Effects of sequence edits on a nanobody against a bacterial aspartyl protease

The target is a bacterial aspartyl protease: MGYNIFKMKENLQLKTRVKIANPTDISKYEEVDVIIDTGATFSVIKRERLKRLGISPIRKKKLKLANGDIIERDWGGACFIIEGKGEGVSDVIFAEENDTELLGLLSLEGMALSVDTKTGELKPIELFLL

The starting nanobody, numbered sequentially along its chain, is: QVQLQESGGGLVQAGGSLRLSCAASGSNILLGRLTWYRQAPGKQREWVATMSGLSRINYASSVEGRFTLSRDNAKNTVYLQMNSLKPEDTAVYYCNLRILGEDYWGQGTQVTVSS

Predicted complex (target, then binder):
């Protein structure tokens, strides 16, 4: 099963299969089909999934919604892996009950990936140390 | 270059309906987060509804049940169906597309609801 952002039908959400792991033990992971949302800064993952992986919140973080409201959510770090494409450690927001899981911009960039905004294809980007 | 064009505004009697369109070029709307806002004269811009890569569409409480978002992916267009319109819905309606961390705005379309 390969990832396919752009070939999904009109009524389907654009999703990719991602492995989520605790950065301290990437041999233990959960695979999830997540929505790719390049309009979101942070990835949002269900609290129970992160808890099963041994990922604990570092602190609460204030987030601004599209309606201008400020909310607080637990925040931490997770390893994100897309097989054959990339991997990286990045910020994760612990989802509340009504939040939907998504893969945000920082996680894509942490995996050295971007999205072609016309085709939806995940493509590699160069990372520069200096 | 991403560009957005709103259309479908106009004058309508209270209780009536209008359908607004937001057509995008230079980018596929499925890859971002599309939001409708509205702004009445002398007031701050108000969030109306958001369609994102999530499965759920979210509406402001003031329009829920009366307004419906939909999209036509082949036309790269999002629609805002506005039913049971009230005078307080009078505003300029703007669409916004947030994609790869950047915000793009249309020019707006005027909706006027007479009593």
């Amino acid at each position: 099963m390969g990832y396919n952002i752009f070939k999904m039908k009109e009524n389907l959400q654009l999703k990719t299969r991602v492995k989520i792991a605790n950065p301290t033990d990437i041999s233990k992971y959960e695979e999830v089909d997540v929505i790719i949302d390049t309009g979101a800064t942070f990835s949002v993952i269900k609290r129970e999934r992160l808890k099963r992986l041994g990922i604990s919140p570092i602190r609460k973080k204030k987030l601004k919604l599209a309606n201008g409201d400020i909310i607080e959510r637990d925040w931490g770090g997770a390893c994100f892996i897309i097989e054959g494409k990339g991997e990286g450690v990045s910020d994760v927001i612990f989802a509340e009950e009504n939040d939907t899981e998504l893969l945000g911009l920082l996680s894509l960039e942490g995996m050295a990936l971007s999205v072609d905004t016309k085709t939806g294809e995940l493509k590699p980007i160069e990372l520069f140390l200096l | 270059q991403v560009q957005l064009q709103e259309s479908g505004g106009g004058l309508v009697q209270a209780g009536g309906s209008l359908r607004l369109s937001c057509a995008a070029s230079g980018s596929n709307i499925l890859l971002g987060r599309l939001t409708w806002y509205r702004q009445a004269p002398g007031k701050q811009r108000e969030w109306v509804a958001t369609m994102s890569g999530l499965s759920r569409i979210n509406y402001a409480s003031s329009v829920e049940g009366r307004f419906t978002l939909s999209r036509d992916n082949a036309k790269n267009t999002v629609y805002l169906q506005m039913n049971s319109l009230k005078p307080e819905d009078t505003a300029v309606y703007y669409c916004n597309l947030r994609i790869l961390g950047e915000d793009y705005w249309g020019q707006g379309t005027q909706v006027t609801v007479s009593s």

All structures, and all gains, losses and unchanged outcomes, are computed rather than measured.

The first design alters the starting nanobody, the initial reference, by Ser27→Asn/Leu31→Arg/Gly53→Pro/Leu54→Ser. Leu31 in CDR1 lies against target Leu14, Val115, Thr117 and Gly120, and Leu54 in CDR2 against target Ile35 and Leu102; the other two make marginal contact. The modelled interaction gets weaker. No reliable binding geometry emerges, possibly because polar side chains replace two leucines on largely hydrophobic surfaces.

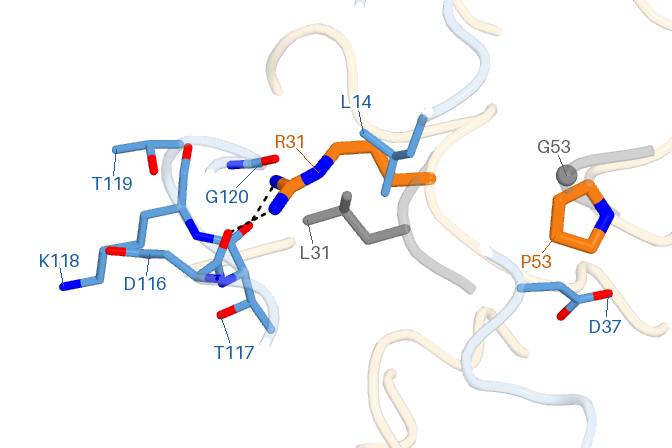
Leu31→Arg/Gly53→Pro near target Leu14, Asp37 and Thr117, with old side chains gray, new ones orange and target residues blue. Dashes in these pictures mark polar contacts in a single prediction; a bond that most other predictions lack is treated as absent in the text.

In Ser27→Ala/Arg33→Gln/Leu54→Met/Gly101→Leu, the outgoing Arg33 of CDR1 forms a salt bridge with target Asp37, and Gly101 of CDR3 a backbone hydrogen bond with target Thr38. The edits are predicted to improve binding, and this design becomes the reference. Gln33 hydrogen-bonds to target Asp37 and the Gly39 backbone, Met54 meets target Leu14 and Ile35, and Ala27 stays peripheral. Leu101 keeps the backbone bond while covering target Gly39, Ala40, Thr41 and Leu105. The added packing and hydrogen bonds may both help, but no edit can be credited alone.

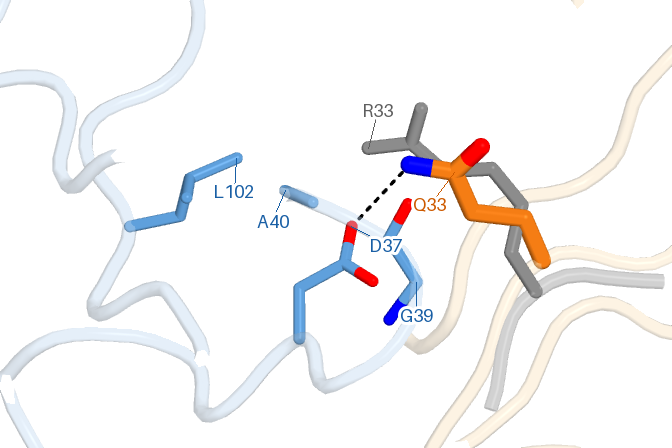
Arg33→Gln beside target Asp37 and Gly39.

Leu31→Ser/Gly32→Trp/Ser52→Arg/Ser55→Thr changes the well-packed Leu31 and three small residues: Gly32 skirts target Asp37 to Gly39, Ser52 grazes target Asp37, and Ser55 rests on target Thr100. The modelled interaction gets much weaker. The nanobody has no dependable placement, plausibly through lost leucine packing and crowding near target Asp37.

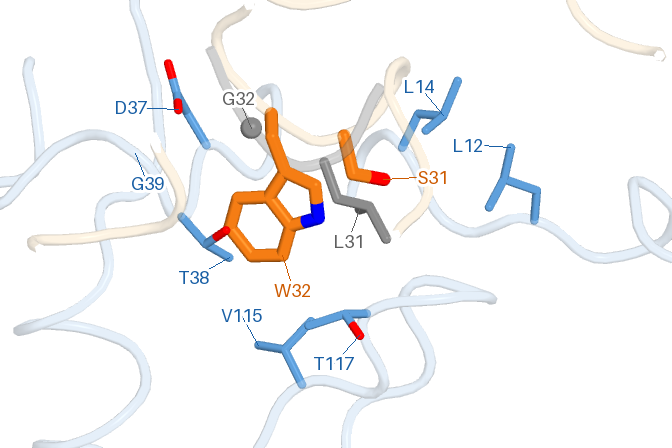
Leu31→Ser/Gly32→Trp overlaid on the reference pose, near target Leu14, Asp37 and Thr38.

Ile99→Leu exchanges a CDR3 residue that touches target Thr117. The edit is predicted to be harmless but brings no gain, and is not kept. Leucine makes the same contact, with small packing changes in CDR1, suggesting that either isomer fits.

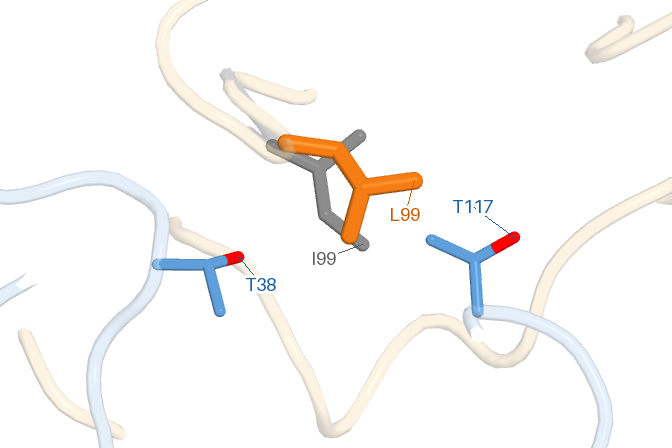
Ile99→Leu beside target Thr38 and Thr117.

Arg56→Lys replaces a CDR2 side chain that hydrogen-bonds to the backbone of target Asn98. Predicted binding is about the same, and Arg56 stays. Lysine loses the bond and only brushes target Thr100, so that bond probably contributes little.

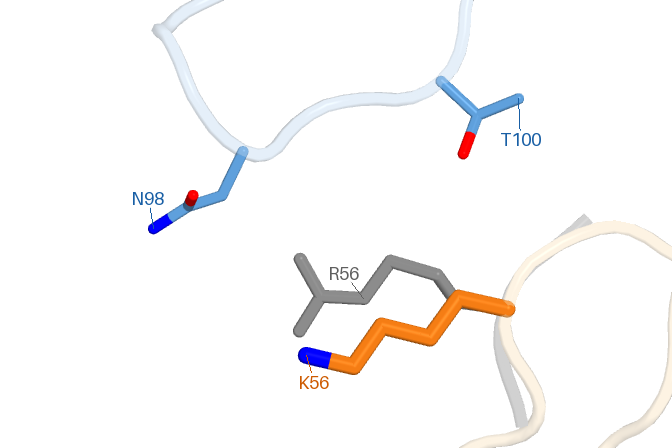
Arg56→Lys with target Asn98 and Thr100.

Leu31→Asn/Arg98→Tyr/Ile99→Gly/Leu101→Ala alters the CDR1 leucine along with CDR3 residues that contact target Gly39, Thr117 and Leu105, respectively. The set is predicted to be very harmful. No trustworthy complex results, and removing so much aliphatic surface from two loops is a likely cause.

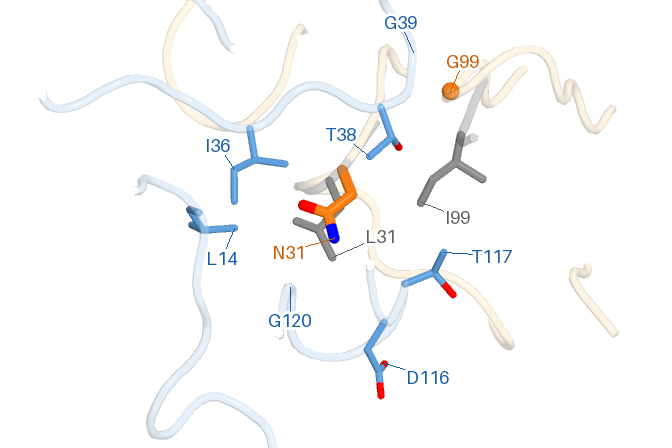
Leu31→Asn/Ile99→Gly overlaid on the reference pose, near target Leu14, Thr38 and Thr117.

Leu31→Tyr changes only the leucine, which in the reference sits among target Leu14, Thr117 and Gly120 and bonds through its backbone to target Thr38. This is predicted to impair binding. The binding mode becomes uncertain, suggesting that the site suits a compact aliphatic group better than a long, polar-tipped aromatic one.

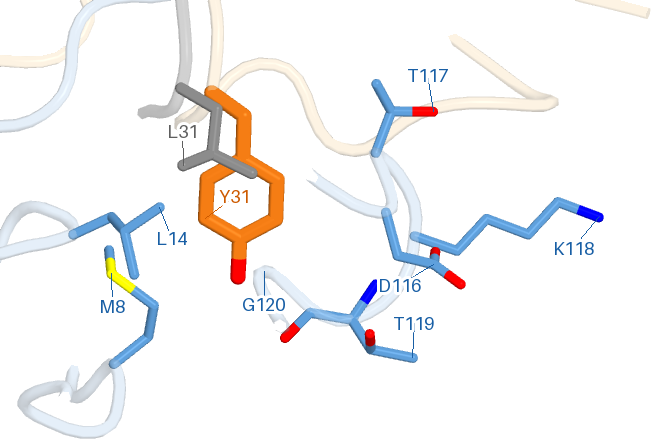
Leu31→Tyr with target Leu14, Thr117 and Gly120.

In Asn28→Met/Gly32→Pro/Ser52→Met/Leu100→Asp, the two small residues near target Asp37 change together with Asn28, which pairs backbones with target Thr117, and Leu100, which bonds to target Thr38 and leans on both threonines. A much weaker interaction is modelled. With no settled pose, the cause could be backbone strain from proline, bulk at position 52 or a charge in place of leucine.

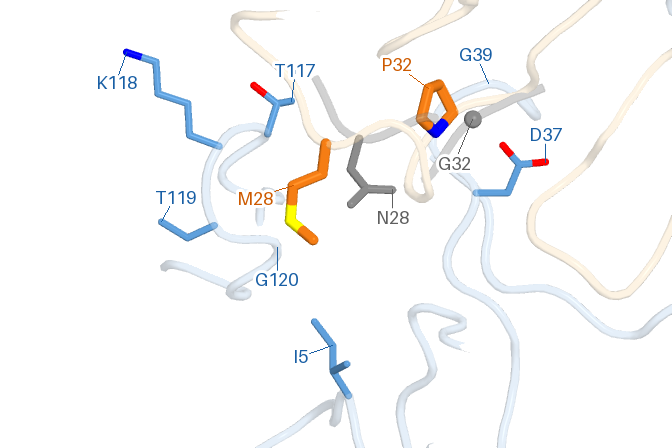
Asn28→Met/Gly32→Pro with target Asp37, Gly39 and Thr117.

Arg56→Met/Leu100→His replaces the arginine bonded to target Asn98 and the leucine against target Thr38 and Thr117. The pair is predicted to impair binding severely. New contacts cannot be assigned, but the arginine's bond appeared dispensable earlier, making the polar ring at position 100 the likelier cause.

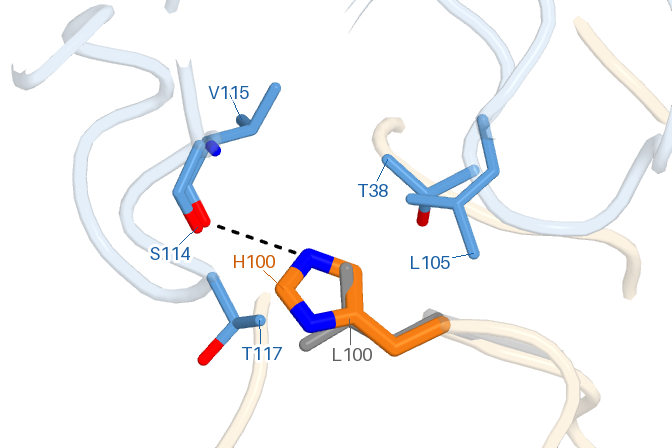
Leu100→His with target Thr38, Leu105 and Thr117.

Ala27→Asn/Ser52→His enlarges two residues in glancing contact, the former with target Thr117 and Lys118, the latter with target Asp37. The modelled interaction gets far weaker. The complex is poorly defined; histidine may lack room beside the aspartate, although this design does not separate the edits.

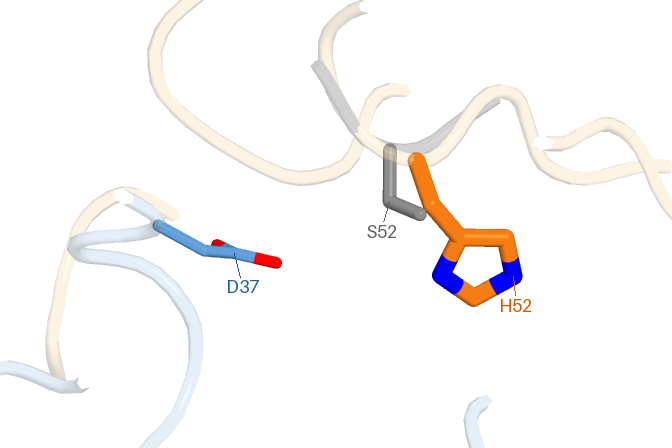
Ser52→His overlaid on the reference pose, beside target Asp37.

Gly32→Glu adds a side chain where CDR1 skims target Asp37, Thr38 and Gly39. On its own, this edit is predicted to be very harmful. No convincing pose remains. Glutamate would probably crowd this target loop and bring a like charge close to its aspartate.

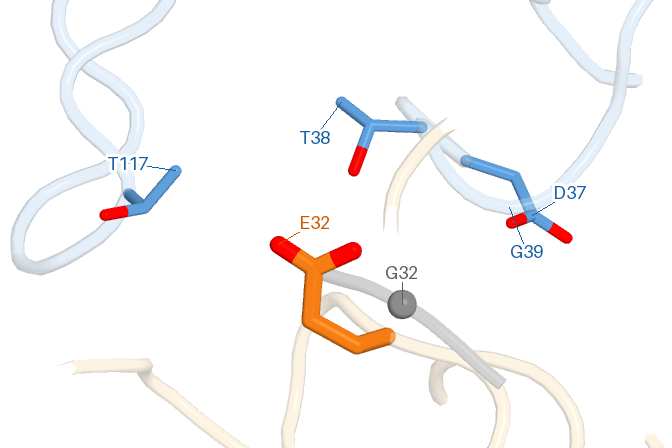
Gly32→Glu overlaid on the reference pose, near target Asp37, Thr38 and Gly39.

Asn28→Asp/Leu31→Tyr/Thr50→Val/Leu101→Gln affects residues whose partners include target Lys118, Leu14, Ala66 and Leu105, respectively. Predicted binding falls sharply. The interface cannot be placed with confidence. Tyr31 is already unfavorable alone, and a polar glutamine at position 101 may compound the loss.

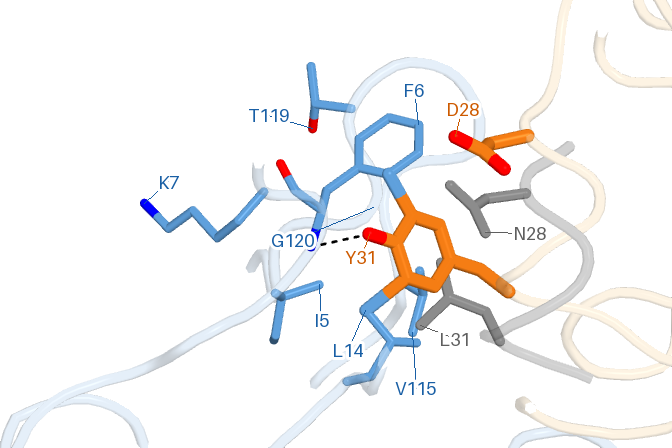
Asn28→Asp/Leu31→Tyr with target Leu14, Val115 and Gly120.

Gly32→Thr/Leu101→Phe enlarges the glycine near target Asp37 and the leucine covering target Gly39 to Thr41 and Leu105. The modelled interaction again gets much weaker. No reliable geometry is found, and either the branched threonine or the rigid ring could obstruct close approach to the target loop.

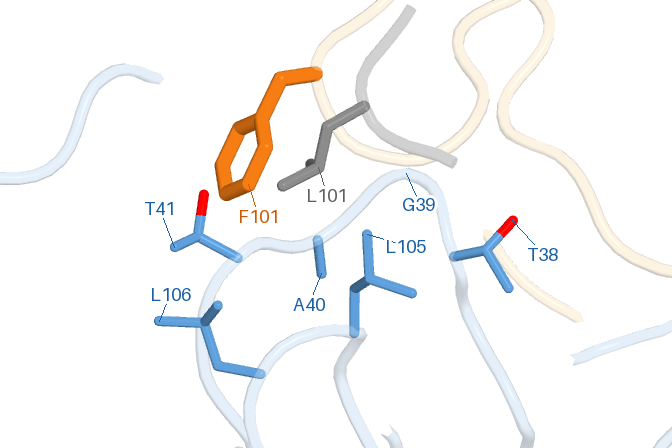
Leu101→Phe overlaid on the reference pose, near target Gly39, Thr41 and Leu105.

Gly26→Asp/Leu30→Asp puts two acids into CDR1, where Gly26 just reaches target Thr117 and Lys118 and Leu30 touches target Leu14. The pair is predicted to be helpful and is carried into a new reference. Asp26 forms a salt bridge with target Lys118, Asp30 still touches target Leu14, and Leu31 gains contact with target Ile36. The new charge pair is a plausible explanation, though Asp26 is not tested alone.

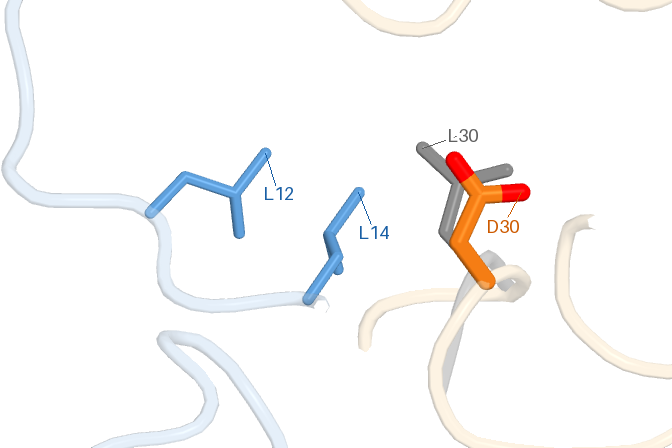
Leu30→Asp beside target Leu12 and Leu14.

Ser52→Gly removes the CDR2 side chain that grazes target Asp37. The modelled interaction gets much stronger, and this design becomes the reference. Gly52 itself still makes little contact, but the nanobody shifts: the Gly53 backbone hydrogen-bonds to target Asp37, Leu31 reaches target Val115, and Met54 trades target Leu14 for Val44. Glycine's small size or flexibility probably lets CDR2 settle against the aspartate.

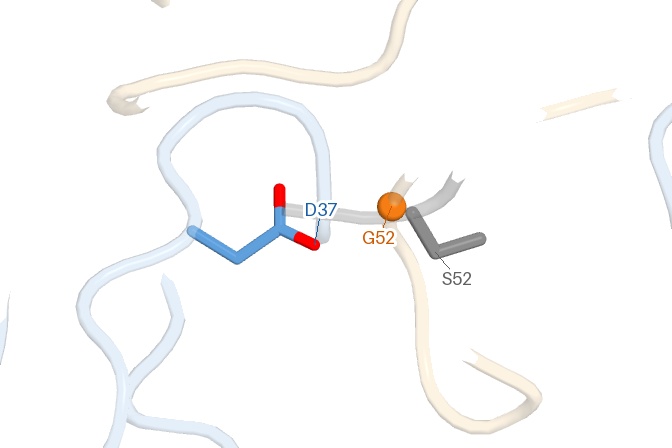
Ser52→Gly beside target Asp37.

Gly52→His places a ring at that same position, on the edge of contact with target Asp37. It is predicted to impair binding greatly. No clear pose survives. The ranking of glycine over serine over histidine is consistent with very limited space here.

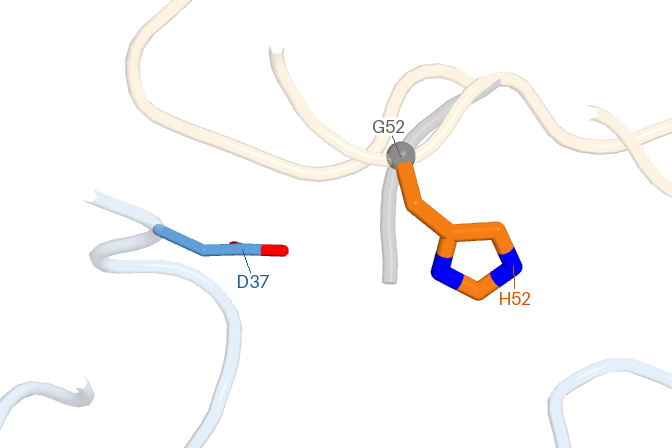
Gly52→His overlaid on the reference pose, beside target Asp37.

Asp26→Ser/Asp30→Tyr/Gly53→Lys/Leu101→Gly changes the residues that pair with target Lys118, touch target Leu14, bond to target Asp37 and cover the patch around target Leu105, respectively. The combination is predicted to be very harmful. In the shifted pose, Tyr30 still meets target Leu14 and Lys53 lies against target Ile35 and Asp37. However, the salt bridge, the backbone bond from position 53, the Leu101 packing and the Gln33 bond to target Gly39 disappear, which probably outweighs the new contacts.

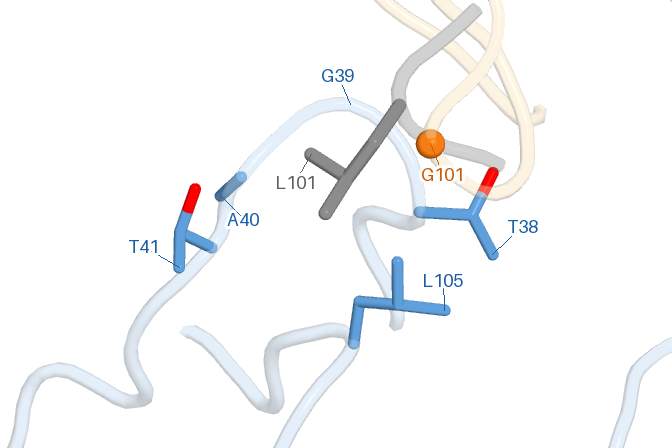
Leu101→Gly with target Thr38 to Thr41 and Leu105.

Asp30→Gly removes a side chain resting on target Leu14. The predicted effect is neutral, and Asp30 is retained. Glycine only skims target Leu14 and Ile36, suggesting that this side chain matters little and that Asp26 supplied more of the earlier gain.

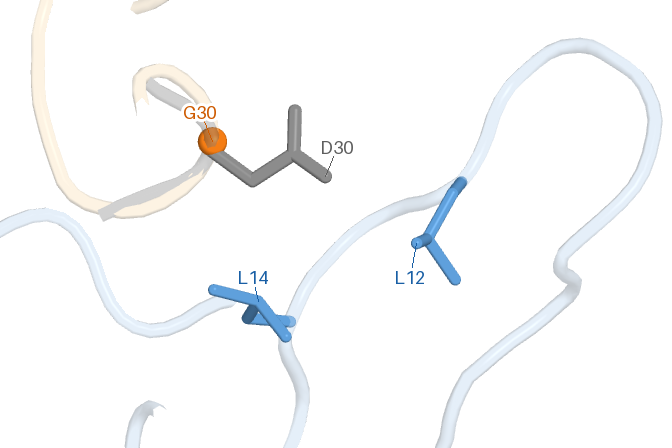
Asp30→Gly beside target Leu12 and Leu14.

The best design overall carries Gly26→Asp/Ser27→Ala/Leu30→Asp/Arg33→Gln/Ser52→Gly/Leu54→Met/Gly101→Leu. Its interface is modelled with confidence, and its predicted binding is far better than that of the starting nanobody.

Its sequence is: QVQLQESGGGLVQAGGSLRLSCAASDANIDLGQLTWYRQAPGKQREWVATMGGMSRINYASSVEGRFTLSRDNAKNTVYLQMNSLKPEDTAVYYCNLRILLEDYWGQGTQVTVSS

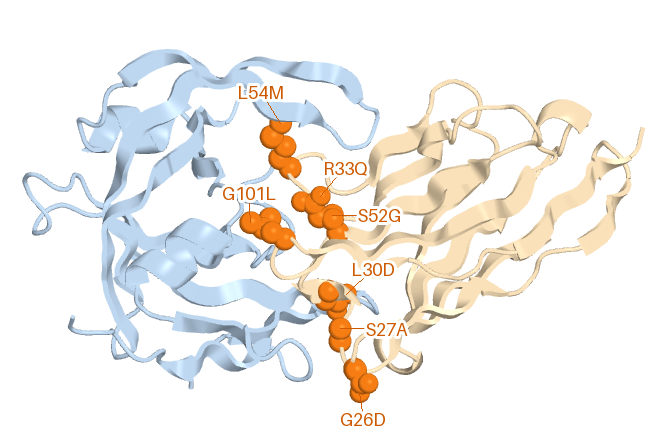
The whole final complex, with the target pale blue, the nanobody pale orange and side chains that differ from the start as orange spheres.

The predictions favor a binder that fits closely around target Asp37 to Thr41. Binder Leu31, Leu100 and Leu101 carry this interface, each combining backbone hydrogen bonding to target Thr38 with aliphatic packing. Near target Asp37, the models prefer glycine at binder positions 32 and 52, and the best design bonds to the aspartate through the Gly53 backbone and the neutral amide of Gln33. Around this core, it places an acid at position 26 opposite target Lys118, the Asn28 backbone against target Thr117, and a flexible hydrophobic Met54 on target Val44 and Leu102, although their separate contributions are untested. Binder positions 30, 56 and 99 tolerate glycine, lysine and leucine, respectively. The predictions argue against bulk or negative charge at position 32, a large side chain at 52 and tyrosine at 31. Less directly, through combined edits, they also disfavor replacing any of the three core leucines with small, polar or aromatic residues.